Client: An arginine beside a phenylalanine on a loop stands out at this site on the DUF6896 domain-containing protein from Sorangium cellulosum. What suits such a surface?

The target is: MTSVDALQILNQFASLQGHLVRKFLHLYDPKDRERFRDVPNGTLSVNGRTWSHQRHGAGVTFTDSNNTRVNAHVGMTEHPEGIDSGRILEYLESLDITTVSFDNRDYSATIHDINNLINDMTQRGLLRTVTTQGRFPHQMFKLTHVSNIQRDGGNIPVS

My starting 90-residue minibinder is: GLSPEQRENELEFFAEYGFIFSYIIRRIEKRLKAEGRKALTRAEVRALFREYADAQGLSDEDADDLLERFVYYVENLAGDEVKAKVDLNQ

Folding the sequences together gives this model.
């Protein structure tokens, strides 16, 4: 069984999370934080798929028809593409991915080994640390700007 | 039910801890499903917070503070779905 490439899966996750978070944030006025509680459960469309969204206090879980899950939080308004070890683990688990590969090494889908993966990718300059504001520290990471490849594939007709 | 002022304070409180609590709630749900159980004990939830704190480079004291905040959240702010998944009676 071929291991899933870590850089590809993390880029996919960060992009998906960013789209979901941005669309969800249009369901309420960010200046009126009370309305975040009042956003009903519902659906939205990202990447040609329908995602249900379900709130858990200030958290929200997005689930598609394949039971792919993305868990997000209101504090991600400044860093919609920000990823962390816990959110990465939940995404991988929802896809039944147990192992990812980076630099010819395998990493298990566990909180400790995903943290090791993040540390290794950060030391290679592929991730940079960002920090949410608040009293309790929460580390997130962004993929560095590495590619224009997504622009190549977006507009080329297939005929 | 909570007054409008209490609900506003609830949102500010949860905004600081929501990243962590959402992760922990998902860990709880996954474990309950895997083990065919209805609820985790307080000690089991503490272990989840300590595992999270270790992975984040935080101390056991930080993990215990997070647990205390989570207990407050469950008892005062969480919906019935979350409350049913933990047994905080030690």
């Amino acid at each position: 069984m071929t291991s899933v490439d870590a850089l590809q899966i993390l880029n996919q996750f960060a992009s998906l999370q960013g789209h979901l978070v941005r669309k969800f944030l249009h369901l309420y006025d960010p200046k009126d934080r009370e309305r975040f509680r009042d956003v009903p459960n519902g659906t939205l469309s990202v990447n040609g798929r329908t995602w249900s969204h379900q709130r858990h206090g200030a958290g929200v879980t997005f689930t598609d028809s394949n039971n792919t899950r993305v868990n997000a939080h209101v504090g991600m308004t400044e860093h919609p593409e920000g990823i962390d070890s816990g959110r990465i683990l939940e995404y991988l688990e929802s896809l039944d991915i147990t192992t990812v590969s980076f630099d010819n090494r395998d990493y298990s889908a566990t909180i400790h080994d995903i943290n090791n993966l993040i540390n290794d990718m950060t030391q290679r300059g592929l991730l940079r640390t960002v920090t949410t504001q608040g009293r309790f520290p929460h580390q997130m990471f962004k993929l560095t700007h590495v590619s224009n490849i997504q622009r190549d594939g977006g507009n080329i007709p297939v005929s | 039910g909570l007054s409008p002022e209490q609900r506003e304070n609830e949102l500010e409180f949860f905004a600081e801890y929501g990243f962590i609590f959402s992760y922990i709630i998902r860990r709880i749900e996954k474990r309950l499903k895997a083990e065919g159980r209805k609820a985790l004990t307080r000690a089991e939830v503490r272990a989840l917070f300590r595992e999270y704190a270790d992975a984040q480079g935080l101390s056991d004291e930080d993990a215990d503070d997070l647990l205390e905040r989570f207990v407050y959240y469950v008892e005062n702010l969480a919906g019935d779905e979350v409350k049913a998944k933990v047994d905080l009676n030690q």

Consultant: Take each round against the incumbent, the best design so far. Every structure and outcome here is computed, and none has been confirmed by experiment.

Client: The first round pairs Y17Q with E51W. Binder Tyr17 rests on target Phe136, and binder Glu51 on target Ile111 and His112. What's the pair likely to do to binding?

Consultant: Likely diminish it. The variant has no reliable placement on the target. Losing an aromatic contact or adding a bulky tryptophan could each be responsible.

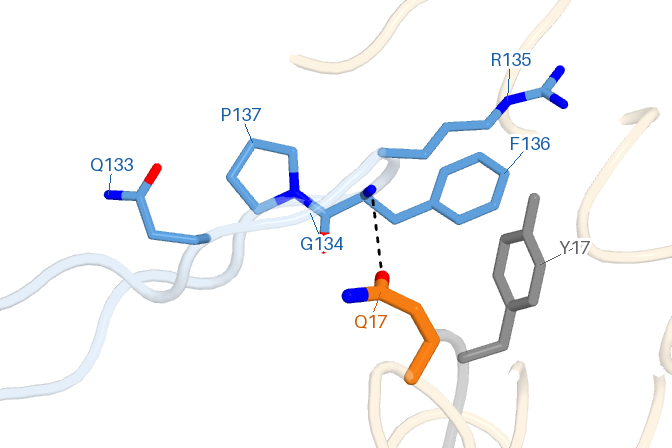
Y17Q near target Arg135 and Phe136, with the old side chain gray, the new one orange and target residues blue. Here and below, any dashes link polar atoms that lie close in one sampled model; some don't hold up in repeat predictions, and the text doesn't count them.

Client: R27Q replaces a binder arginine that forms a salt bridge with target Glu93. Which is predicted to bind more tightly, variant or incumbent?

Consultant: The incumbent. The glutamine's contacts are uncertain, but a neutral amide cannot form that salt bridge, which suggests the charge pairing matters.

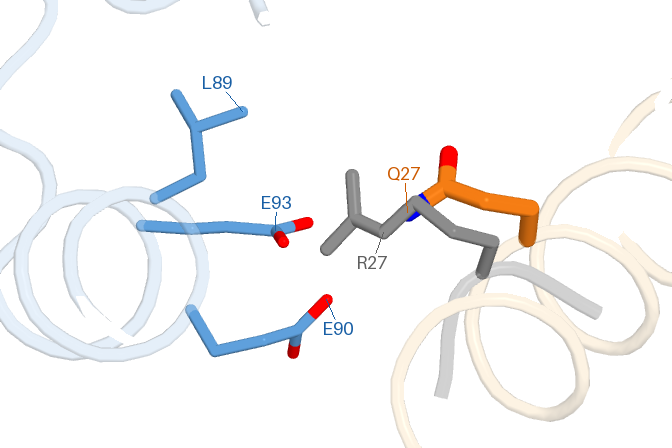
R27Q beside target Leu89, Glu90 and Glu93.

Client: Binder Lys30 also pairs with target Glu93, while binder Ala55 touches target Ile111 and makes a backbone hydrogen bond to Asn115. Is the K30E, A55Y variant predicted to bind more strongly?

Consultant: No, it appears to bind more weakly, with no dependable bound arrangement. Glutamate may repel Glu93, and tyrosine may crowd the helix carrying Ile111, but I can't separate the two.

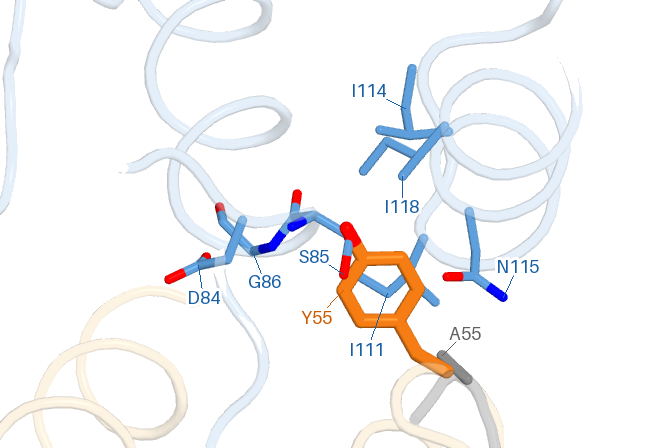
A55Y laid onto the earlier design's pose, near target Ile111 and Asn115.

Client: Binder Phe19 lies against target His73, Met76, Arg87 and His138, its backbone bonding to Arg87. Is F19L expected to bind more tightly than the incumbent?

Consultant: No, about as tightly. Leucine keeps three of those neighbours, losing Met76 and the hydrogen bond, so the ring seems dispensable. Elsewhere, binder Asp65 replaces Glu16 as the salt bridge partner of target Arg135.

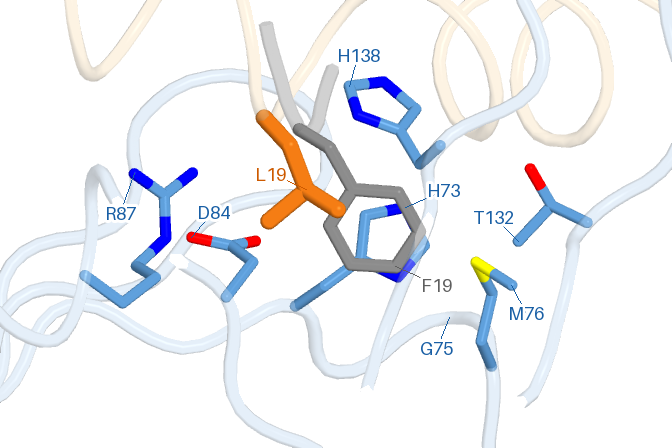
F19L among target His73, Met76, Arg87 and His138.

Client: I only have budget for variants that improve binding. Does F19L qualify alongside D62E, where the binder's aspartate grazes target Phe136?

Consultant: It doesn't; predicted binding is flat. Binder Leu19 touches target His73 and Arg87, while Glu62 finds no lasting partner, so the longer acid apparently adds nothing. The starting design remains the incumbent.

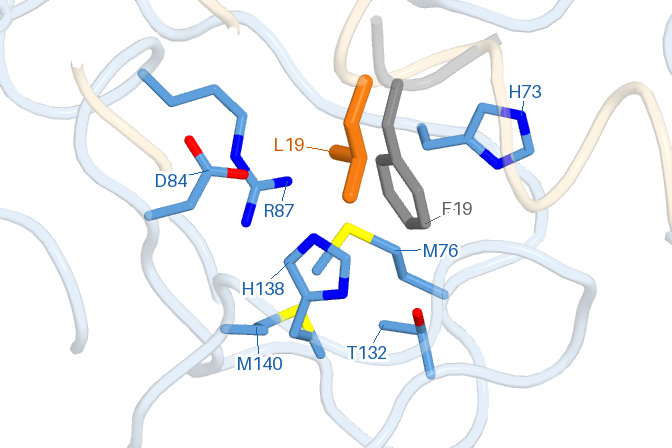
F19L with target His73, Arg87 and Met140.

Client: Next come Q56M and R69E. Binder Gln56 hydrogen-bonds to target Ser85, and binder Arg69 sits near target Arg135. Describe the predicted binding consequence.

Consultant: Improvement. Both substitutions are carried forward. Binder Met56 settles against target Ile111 and Asn115. Binder Glu69 has no steady contact, but Asp65 takes over the Arg135 salt bridge from Glu16, and Asp62 meets target Phe136. Added hydrophobic packing, relief of repulsion between the arginines, or both could explain the gain.

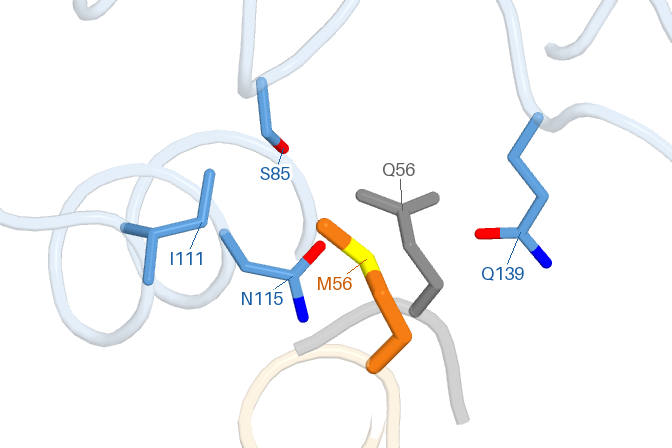
Q56M near target Ser85, Ile111 and Asn115.

Client: Binder Gly18 brushes target His73, and binder Ala55 now nestles against target Ile111 and His112, with backbone bonds to His112 and Asn115. What are G18Q and A55W likely to do to binding?

Consultant: Likely diminish it sharply. No trustworthy pose emerges. Both enlarge very small residues close to the target, so crowding at either position is plausible.

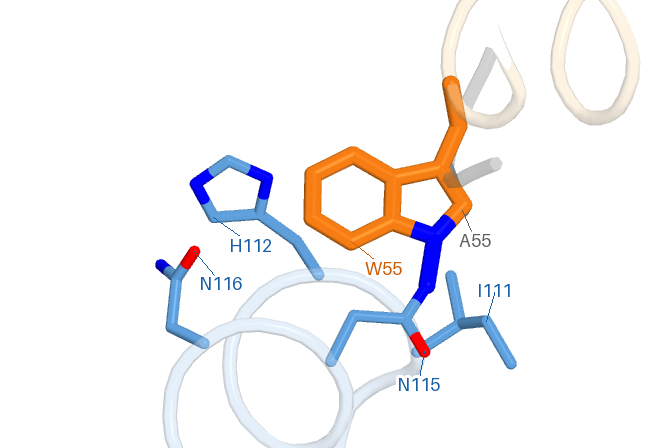
A55W beside target Ile111, His112 and Asn115.

Client: Y23F removes the hydroxyl from a binder ring lying on target Gly86, Leu89 and Ile111. Which should bind more tightly, variant or incumbent?

Consultant: Neither; the predictions look equivalent, so the incumbent stays. Phenylalanine covers the same three residues, suggesting that the ring does the work on this nonpolar patch.

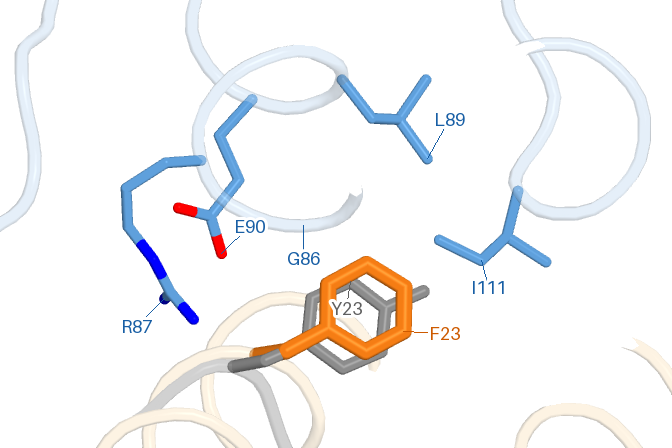
Y23F with target Gly86, Leu89 and Ile111.

Client: Binder Glu16 touches target Gly134 and hydrogen-bonds to the backbone of Arg135; binder Tyr73 bonds to the backbone of target Ala58. Is the E16S, Y73S variant predicted to bind more strongly?

Consultant: No, it appears comparable. Binder Ser16 touches target Phe136 and bonds to its backbone, while Ser73 has no stable contact. Binder Asp62 and Asp65 lose their contacts with Phe136 and Arg135. Serine may be an adequate backbone partner at position 16, and the Tyr73 bond seems nonessential.

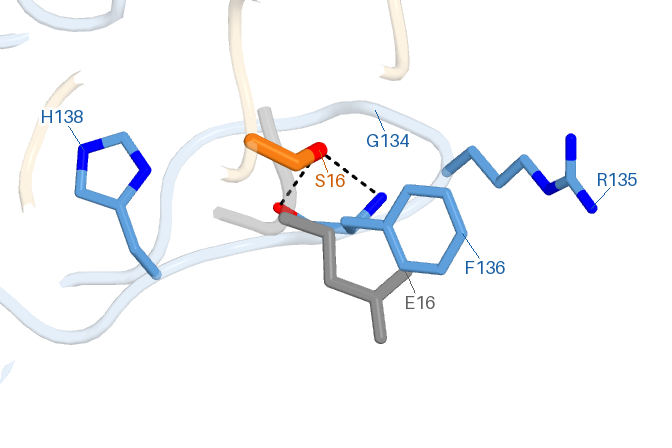
E16S beside target Gly134, Arg135 and Phe136.

Client: A15Y changes a binder alanine that skims target Thr132, and Y23L replaces the ring on the Gly86, Leu89 and Ile111 patch. Is this variant modelled to bind more tightly?

Consultant: No, far less tightly, and its position is unresolved. Leucine may cover the patch less well than a flat ring, or tyrosine may be too bulky at position 15.

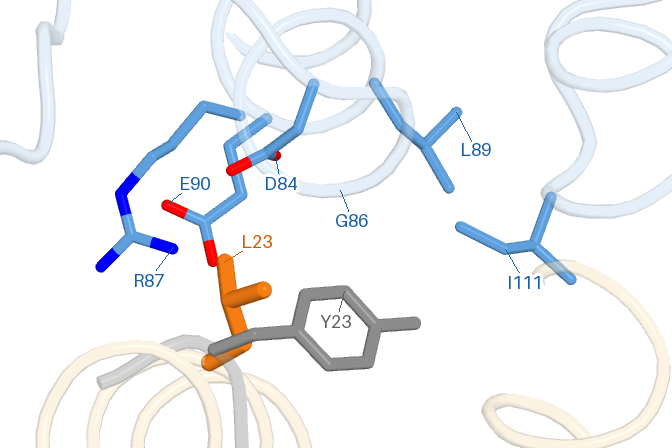
Y23L near target Gly86, Leu89 and Ile111.

Client: Binder Phe14 contacts target Ala58 and Val74, and binder Tyr23 still covers its patch. Does F14W with Y23V qualify for my budget?

Consultant: It doesn't; predicted binding drops steeply, leaving no convincing pose. Another loss without an aromatic at position 23 fits a need for that ring, although the larger tryptophan could also be responsible.

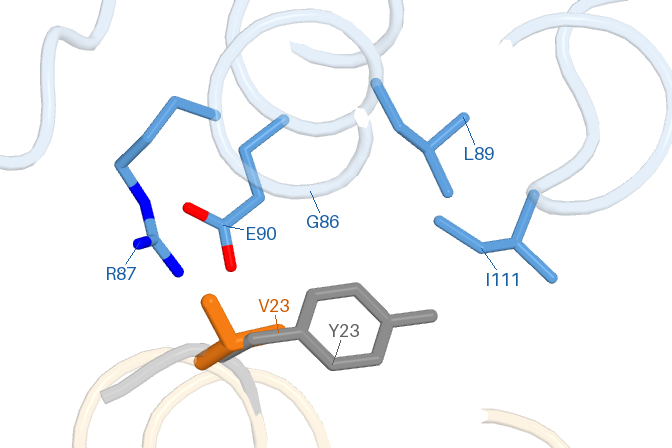
Y23V laid onto the earlier design's pose, by target Gly86, Leu89 and Ile111.

Client: Now F19A with Y23F. In the incumbent, Phe19 touches target His73, Met76, His138 and Met140, and Tyr23 lies on the same patch as before. A verdict on the predicted consequence?

Consultant: Improvement. Both join the incumbent. Binder Ala19 keeps target His73 and His138 and makes a backbone bond to Arg87, while Phe23 retains the patch. Binder Arg26 gains hydrogen bonds to target His56 and Thr61. Since Y23F alone is neutral, F19A probably drives the gain, at least alongside Phe23. Alanine may let the helix settle in a way that leucine, still fairly large, does not.

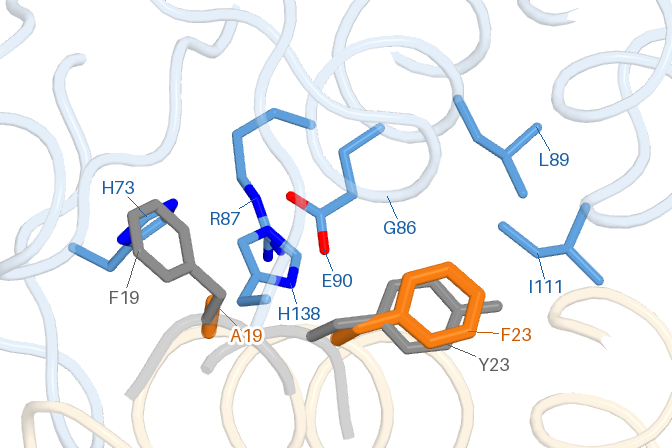
F19A and Y23F with target His73, Arg87, Leu89, Ile111 and His138.

Client: E51D shortens the binder glutamate resting on target Ile111. What's it likely to do to binding?

Consultant: Likely nothing, so it isn't kept. Aspartate only grazes target Ile111 and His112, which suggests the glutamate's packing contributes little.

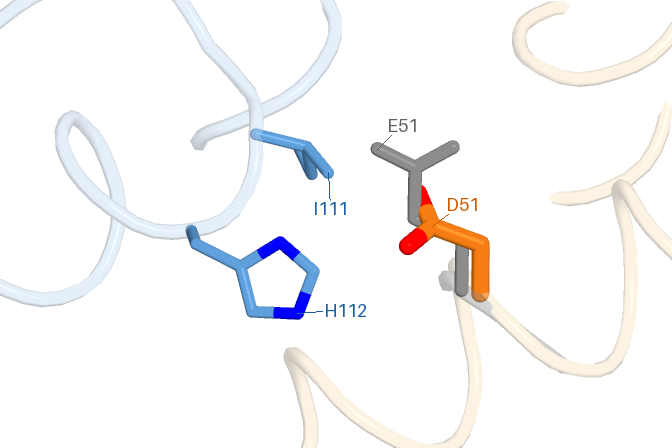
E51D beside target Ile111 and His112.

Client: Binder Arg27 lies against target Leu89 and pairs with Glu93, and binder Tyr73 bonds to the backbone of target Ala58. Which is expected to bind more tightly, the R27N, Y73N variant or the incumbent?

Consultant: The incumbent, by a wide margin. The variant can't be placed with confidence. I suspect the lost salt bridge, since R27Q alone hurts and an earlier variant tolerates losing Tyr73, but Y73N may contribute.

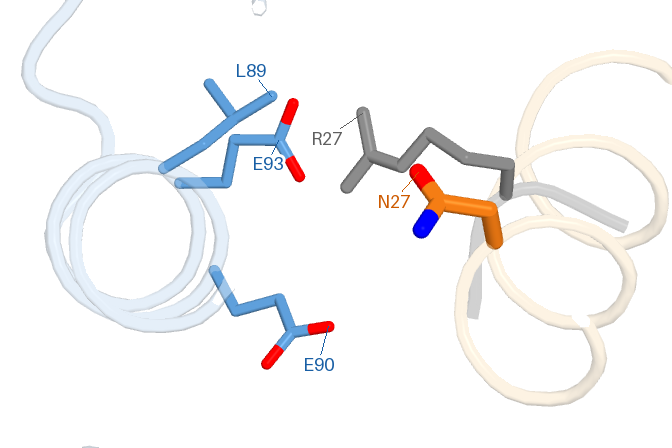
R27N laid onto the earlier design's pose, near target Leu89 and Glu93.

Client: Binder Glu16 now touches target Gly134 and bonds to the backbones of Arg135 and Phe136; binder Glu81 just reaches target Gly57. Is the E16M, E81R variant predicted to bind more strongly?

Consultant: No, it appears weaker. Binder Met16 has no lasting contact, while Arg81 meets target Gln54. Unlike glutamate or serine, methionine is a poor hydrogen-bond partner for the loop, a plausible cause, though E81R isn't ruled out.

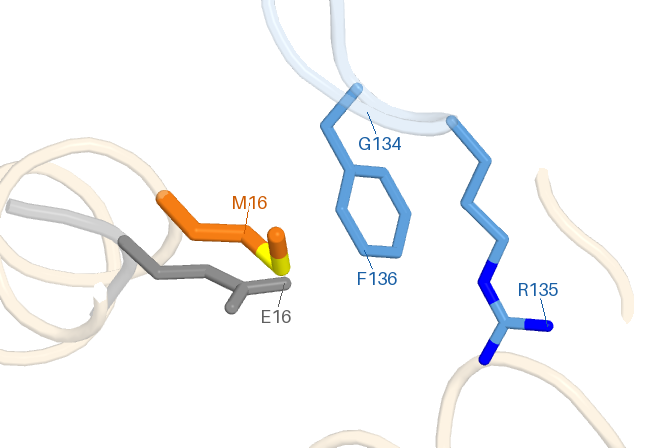
E16M near target Gly134, Arg135 and Phe136.

Client: A15K replaces a binder alanine in faint contact with target Val74 and Thr132. Is it computed to bind more tightly than the incumbent?

Consultant: Yes, more tightly, and it is kept. The lysine merely brushes Val74, so the contacts don't explain the gain.

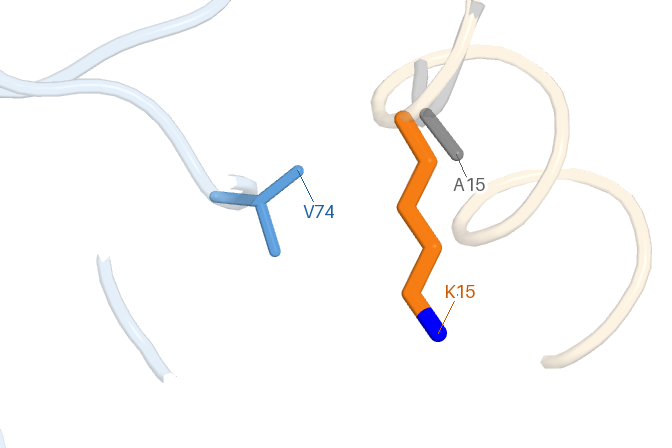
A15K beside target Val74.

Client: Which design is best overall?

Consultant: The one carrying A15K, F19A, Y23F, Q56M and R69E. It is predicted to bind far better than the start, with a confidently modelled interface.

Its sequence is: GLSPEQRENELEFFKEYGAIFSFIIRRIEKRLKAEGRKALTRAEVRALFREYADAMGLSDEDADDLLEEFVYYVENLAGDEVKAKVDLNQ

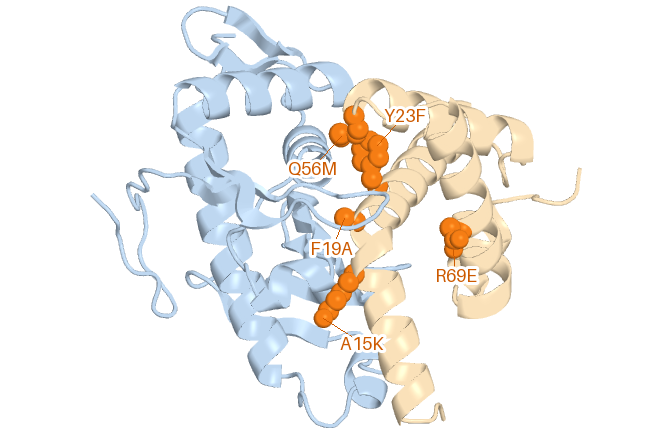
The final complex, with the target pale blue, the binder pale orange and side chains that differ from the start as orange spheres.

Client: So what does this target want from a binder?

Consultant: The predictions favor an aromatic ring at binder position 23, over target Gly86, Leu89 and Ile111, with Ala55 and Met56 also against Ile111. They favor positive charge facing target Glu93, most clearly Arg27 and possibly Lys30. Alanine suits position 19, near target His73 and His138, with binder Arg26 bonding to target His56, Thr61 and Asn71. Lysine helps at position 15 for unclear reasons.

At the target's Arg135 and Phe136 loop, the favored binder offers a hydrogen-bonding side chain at position 16, acids at 62 and 65 for the arginine, and Tyr17 and Leu66 for the phenylalanine.

Avoid neutralizing binder Arg27. More tentatively, since the evidence comes from paired substitutions, avoid bulk at binder positions 18 and 55, aliphatic residues at 23, a nonpolar residue at 16, and positive charge at 69, beside the target's arginine.